# A minibinder on the surface of lumazine synthase

The surface covered by this binder runs along a target helix where hydrophobic side chains lie among charged ones, and extends to a lysine-rich turn, a strand and a separate loop. The target is 6,7-dimethyl-8-ribityllumazine synthase from the Patescibacteria group, and the 94-residue minibinder faces it with two helices. All structures and changes in binding here are predicted, not measured.

Target sequence: MNEDFLKTKIAIVQALYNEELTENLTLKCVAGLISYGLKKKQIAIFKVPGALEVPLFCQHLAKKKKYDALIALGVVIKGETHHFEVVTSESARGCMNVSLAYHIPIIYEIIPAYTLKTAQARAGQNNHNKGIEAARAALFMISALRS

Starting binder: SMFENEEDQEFFEFLMRLLRRGLRQLNLTLVQDSANVLLDFLEERIEEVEERIESGEDASEEARERLEFRKESYEETREALEAFLEEYEELVSQ

In silico complex, binder last:
Amino acid sequence: MNEDFLKTKIAIVQALYNEELTENLTLKCVAGLISYGLKKKQIAIFKVPGALEVPLFCQHLAKKKKYDALIALGVVIKGETHHFEVVTSESARGCMNVSLAYHIPIIYEIIPAYTLKTAQARAGQNNHNKGIEAARAALFMISALRS
Amino acid sequence: SMFENEEDQEFFEFLMRLLRRGLRQLNLTLVQDSANVLLDFLEERIEEVEERIESGEDASEEARERLEFRKESYEETREALEAFLEEYEELVSQ
């Protein structure tokens, strides 16, 4: 599907915690965006330490009025994160607040997983990777908001 | 370096890291994804350099020569990667 995204600019905010998994999400997300016709120059990639830093950085980017959508990518595994439930709920709530306040889609794919196996299944190098789903959702919302 | 700016160089290095990881892990999907994104990226850079050469916006002979050298580097890398990926896919399909 090519809906003429020639002027579209998207920023990916990649959390570095569980970096090998989040690198897979980023690769699949970039591949997905390119498959829909974007060029690399339309895709910015920013890195933050973890999920709790994502909302503030998304706000920073939203204030620039440069991007048509933001994509938050991360992996949070229970037992590796001291306050798993707080980290996952507050990062999602923060991204929602920024999205609504700045009228910009923020595709939230910071994956909460109870086990490493579940995290690997959702952020693995396969066609069910949440990164490719995030790319599709971002372009859908960009197109929807233009109508 | 092969690329004009740090962001492009970092992206190239990211893709090469993932490609090498895929090869070490015998992970066909990771090899294909990283290689195909890298091929698309190189094509994008080749197209941009070709446009700059054709436009003549870089008036100096030195600037034009740098663009030609950069284009040749991208083309050589793309050709090597294309050949590698084709052979790799043939081998693992058996």

Each candidate edits the baseline, the best binder so far. Edits come in threes, so any explanation singling one out is an inference.

## Around target Leu27 and Glu23

Together, Leu18Val, Asp33Gln and Phe41Tyr are predicted to weaken binding greatly. In the baseline, binder Leu18 and Asp33 touch target Leu27, Asp33 forms a salt bridge with target Lys28, and binder Phe41 rests against target Lys40. The candidate has no reliable pose, but valine's shorter reach and glutamine's lack of charge are plausible costs.

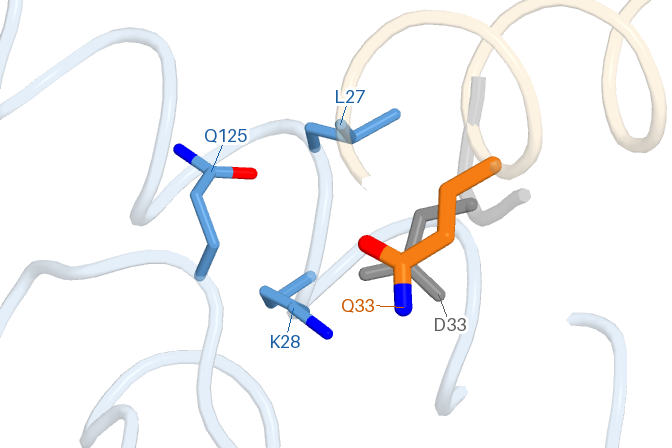
Asp33Gln beside target Leu27, Lys28 and Gln125, with the old side chain gray, the new one orange and target residues blue. These views use one predicted model apiece and draw its polar contacts as dashes; only those that persist from model to model count as bonds in the text.

The Arg17Tyr, Leu18Asn, Phe41Met candidate is expected to bind far more weakly than the baseline. Tyrosine cannot replace binder Arg17's salt bridge to target Glu23, and asparagine is a polar substitute for the leucine touching target Leu27. With the pose uncertain, new contacts are unknown.

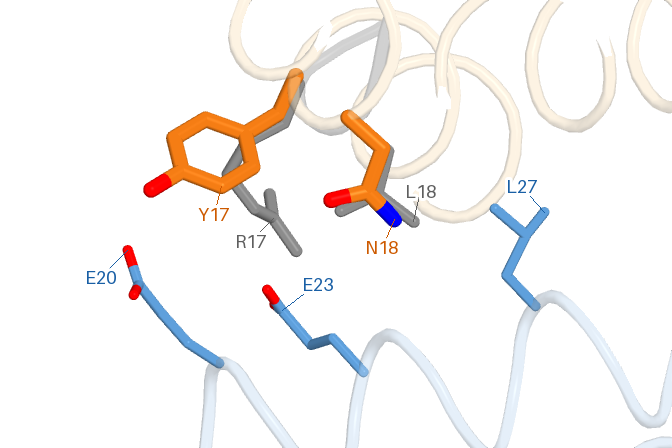
Leu18Asn and Arg17Tyr, overlaid on the baseline pose, with target Glu20, Glu23 and Leu27.

On this prediction, Leu30Phe, Asp33Pro and Arg45Lys would make binding much weaker. Binder Leu30 lies against target Gln125, while binder Arg45 has no lasting partner. No clear placement emerges; proline removes the charge facing target Lys28 and may also distort the second helix.

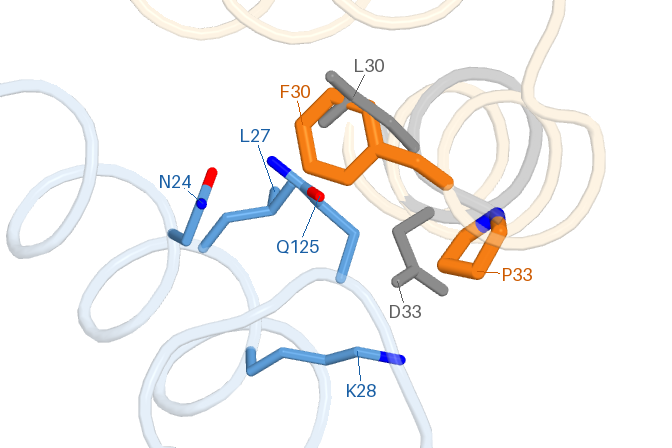
Leu30Phe and Asp33Pro, overlaid on the baseline pose, with target Asn24, Leu27, Lys28 and Gln125.

As modelled, combining Arg17Glu, Phe41Met and Arg45Phe probably impairs binding severely. Binder Arg17 sits near target Lys47, a like charge, as well as its partner, target Glu23. Reversal could relieve one repulsion while turning the salt bridge into another, though no dependable pose confirms this.

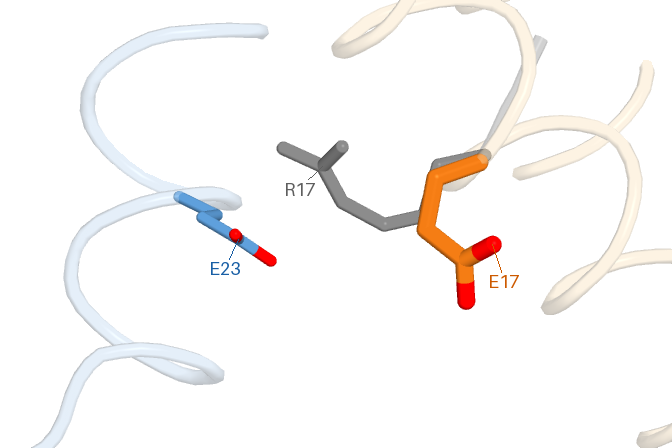
Arg17Glu beside target Glu23.

## The two ends of the patch

With Phe11Tyr, Leu18Phe and Arg21Asn, the predicted interface is far worse than the baseline's. Binder Phe11 nestles against target Val30, Lys40 and Ile45, and binder Arg21 forms salt bridges with target Glu20 and Glu23. The pose is unresolved, but the edits put a hydroxyl in a largely hydrophobic site, enlarge position 18 and remove a complementary charge.

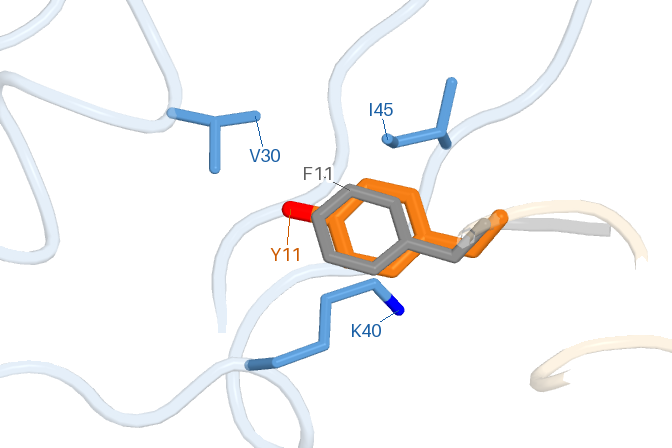
Phe11Tyr, overlaid on the baseline pose, with target Val30, Lys40 and Ile45.

Swapping in Glu7Tyr, Leu15Ile and Leu30Phe is expected to leave a much weaker binder. Tyrosine forfeits binder Glu7's salt bridge with target Lys40, whereas binder Leu15 only grazes target Leu27. Phenylalanine at 30 again accompanies an uncertain pose, so its bulk may be unsuitable.

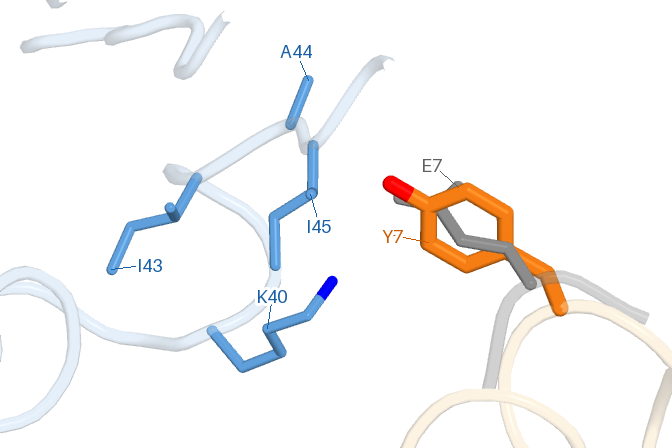
Glu7Tyr, overlaid on the baseline pose, with target Lys40, Ile43, Ala44 and Ile45.

Thr29Ser, Leu30Asn and Asp40Tyr are predicted to strengthen binding. Binder positions 29 and 30 trade packing against target Gln125 for hydrogen bonds to target Lys28, a natural partner for side-chain oxygens, and Asn30 also touches target Leu27. Binder Tyr40 keeps the aspartate's contact with target Ile34, adds target Lys39 and hydrogen-bonds to the backbone of target Leu38. Nearby, binder Val37 shifts from target Leu27 to Ile34, and binder Ser34 meets target Leu27. All three edits enter the baseline.

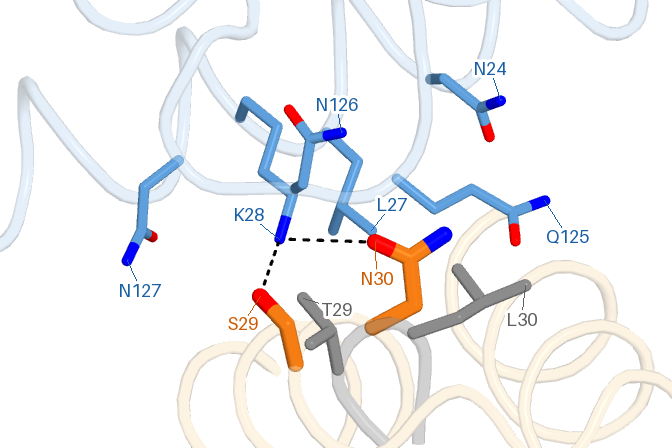
Leu30Asn and Thr29Ser with target Asn24, Leu27, Lys28, Gln125, Asn126 and Asn127.

## Along target Leu27, Lys28 and Val30

The Leu18Arg, Ser29Trp, Ser34Leu candidate is predicted to show much weaker binding than this new baseline. It brings a charge to binder position 18, which touches target Glu23 and Leu27, and enlarges the serines facing target Lys28 and Leu27. Crowding is plausible, but there is no trustworthy pose to inspect.

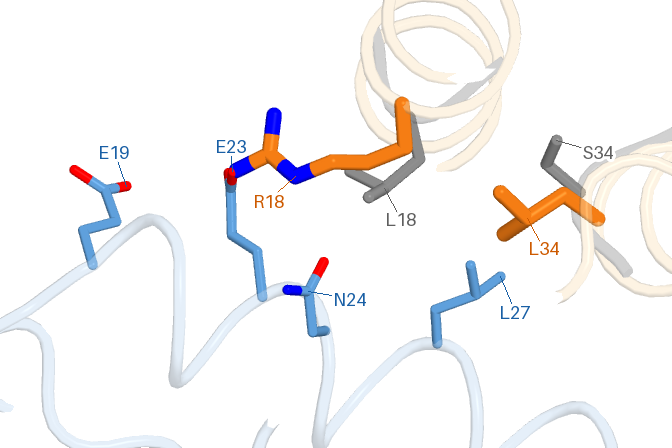
Leu18Arg and Ser34Leu, overlaid on the baseline pose, with target Glu19, Glu23, Asn24 and Leu27.

On this prediction, Phe11Tyr, Ser29Thr and Asn30Gly would make binding weaker. Binder Tyr11 retains target Lys40 and Ile45 but loses Val30. Both hydrogen bonds from positions 29 and 30 to target Lys28 disappear: binder Thr29 leans on target Gln125 and Asn126, and binder Gly30 just brushes Gln125. New hydrogen bonds from binder Arg21 to target Asn24 and the Glu20 backbone apparently do not compensate.

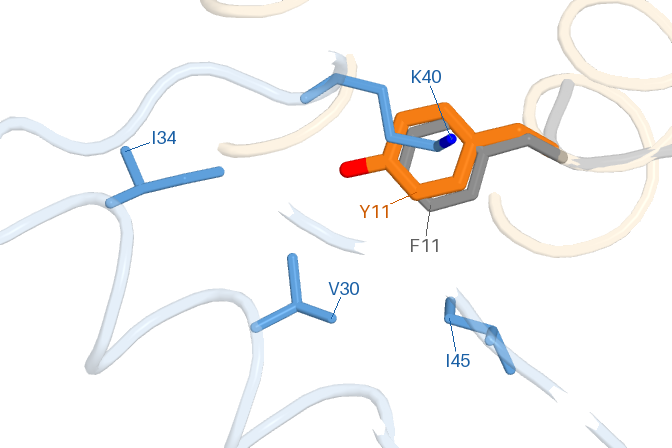
Phe11Tyr with target Val30, Ile34, Lys40 and Ile45.

## The second helix and the target's lysines

Together, Asp33Ser, Phe41Met and Glu48Thr probably impair binding heavily, as computed. Binder Asp33 now touches target Leu27 and Ala31 while pairing with Lys28; serine is shorter and neutral. Methionine removes the ring against target Lys40, and binder Glu48 scarcely reaches target Lys41. Without a settled pose, these costs remain conjecture.

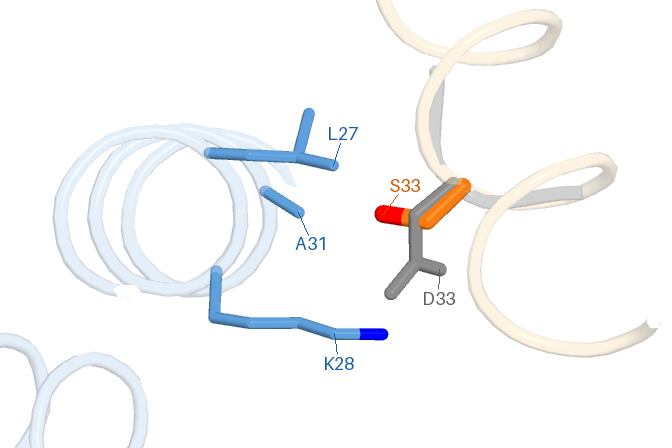
Asp33Ser, overlaid on the baseline pose, with target Leu27, Lys28 and Ala31.

For Ser29Gln, Asn30Gly and Glu44Lys, the modelled interface is likely much poorer than the baseline's. Binder Glu44 lies along target Lys39 and Lys40 and hydrogen-bonds to the backbone of target Lys40 and Lys41. Lysine would bring positive charge into this positive turn, while the other edits replace two partners of target Lys28. The candidate cannot be placed reliably.

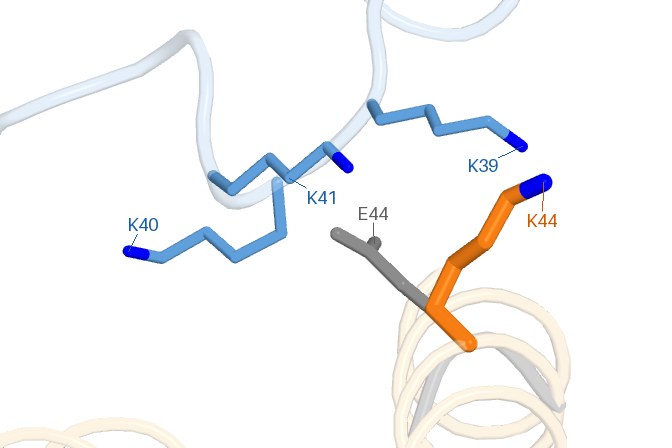
Glu44Lys, overlaid on the baseline pose, with target Lys39, Lys40 and Lys41.

Swapping in Asp33Glu, Tyr40Phe and Glu47Gln is expected to give a far weaker binder. Binder Glu33 keeps the salt bridge to target Lys28 but loses target Leu27 and Ala31. Binder Phe40 still meets target Ile34 and Lys39, yet lacks the hydroxyl to bond with the target Leu38 backbone. Position 47 gives up a marginal touch on target Lys39. Binder Glu7 and Asn30 also lose their bonds to target Lys40 and Lys28, respectively. Even conservative edits can evidently add up.

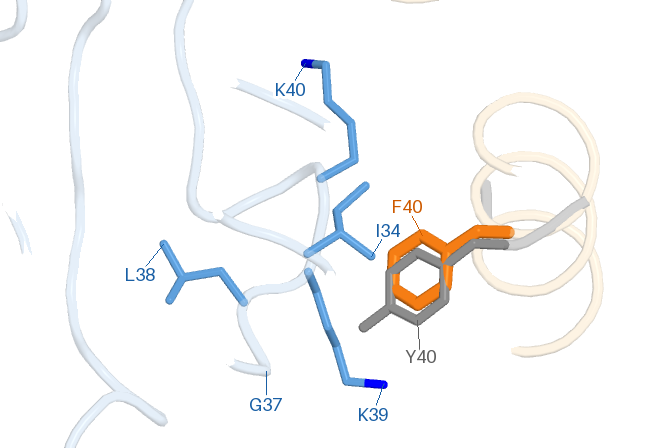
Tyr40Phe with target Ile34, Gly37, Leu38, Lys39 and Lys40.

## The first helix and its adjoining loop

Phe14Tyr, Asn27His and Asp33Met are predicted to weaken binding sharply. Binder Phe14 covers target Glu23, Thr26 and Leu27, and binder Asn27, in the loop, hydrogen-bonds to target Gln125. No convincing pose shows how their replacements fit, and methionine cannot form a salt bridge with target Lys28.

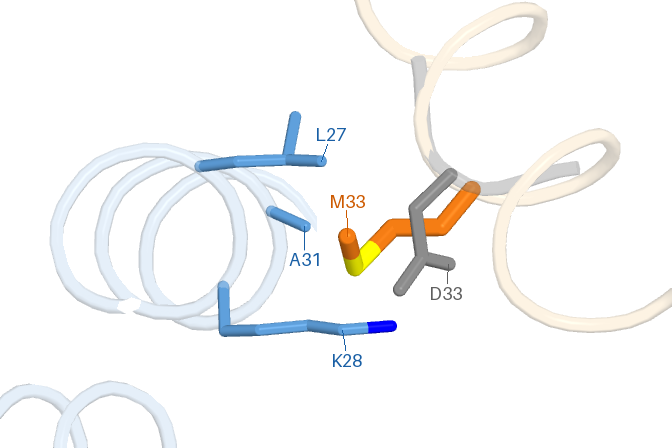
Asp33Met, overlaid on the baseline pose, with target Leu27, Lys28 and Ala31.

The Phe11Tyr, Arg21Ala, Gln25Glu candidate is expected to bind far less well than the baseline. Binder Tyr11 again loses target Val30, suggesting that the hydroxyl shifts the ring. Alanine gives up binder Arg21's packing against target Glu20 and its salt bridge with Glu23. Binder Glu25 makes no lasting contact, whereas the glutamine hydrogen-bonds to target Gln125.

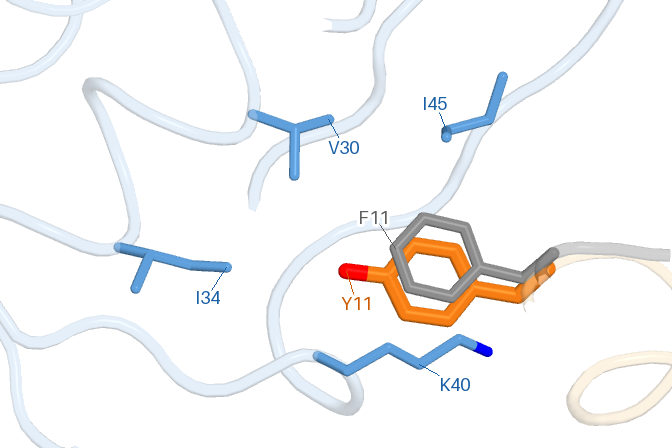
Phe11Tyr beside target Val30, Ile34, Lys40 and Ile45.

On this prediction, Leu18Met, Leu38Ala and Arg70Tyr would make binding stronger. Binder Met18 keeps target Glu23 and Leu27 and adds Asn24. A flexible, uncharged, unbranched chain may fit here better than valine, asparagine, phenylalanine or arginine. Binder positions 38 and 70 have no persistent target contact before or after, so contacts cannot explain any part they play. All three edits are kept.

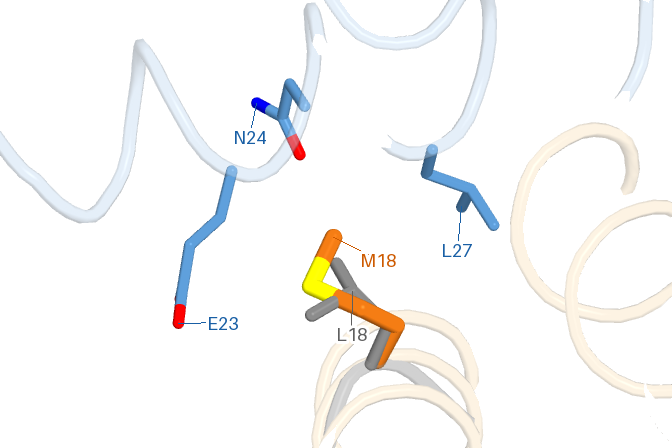
Leu18Met with target Glu23, Asn24 and Leu27.

## The whole interface

The best design overall carries Leu18Met, Thr29Ser, Leu30Asn, Leu38Ala, Asp40Tyr and Arg70Tyr. It has a confidently modelled interface and is predicted to bind better than the starting binder.

Final binder: SMFENEEDQEFFEFLMRMLRRGLRQLNLSNVQDSANVALYFLEERIEEVEERIESGEDASEEARERLEFYKESYEETREALEAFLEEYEELVSQ

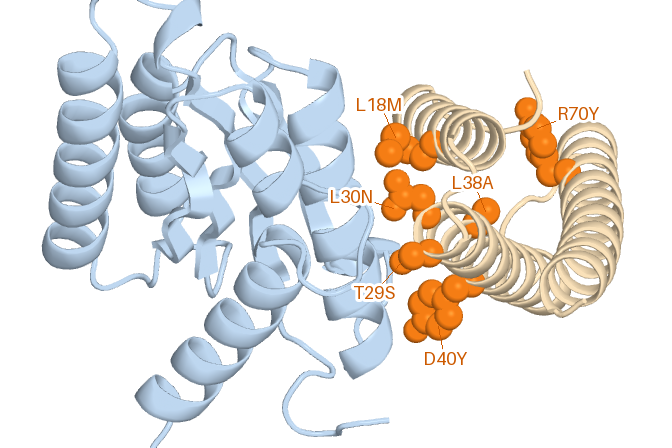
The final complex, with the target pale blue, the binder pale orange and side chains that differ from the start as orange spheres.

No edit was tested alone, so these preferences come from combinations. On the binder's first helix, the predictions favor Phe11 against target Val30 and Ile45, Phe14 and Met18 over target Leu27, and positive Arg17 and Arg21 facing target Glu23.

On the second helix, they favor small polar Ser29 and Asn30 with short, acidic Asp33 around target Lys28, and compact Ser34 and Val37 against the target helix. At the lysine-rich turn, they favor binder Tyr40 for both packing and a backbone hydrogen bond, Phe41 against target Lys40, and Glu44 to accept hydrogen bonds from the target backbone.

The predictions argue against a hydroxyl on binder ring 11, large aromatics at 29 or 30, glycine at 30, replacing Asp33 or Phe41, and removing or reversing the charges at 17, 21 and 44.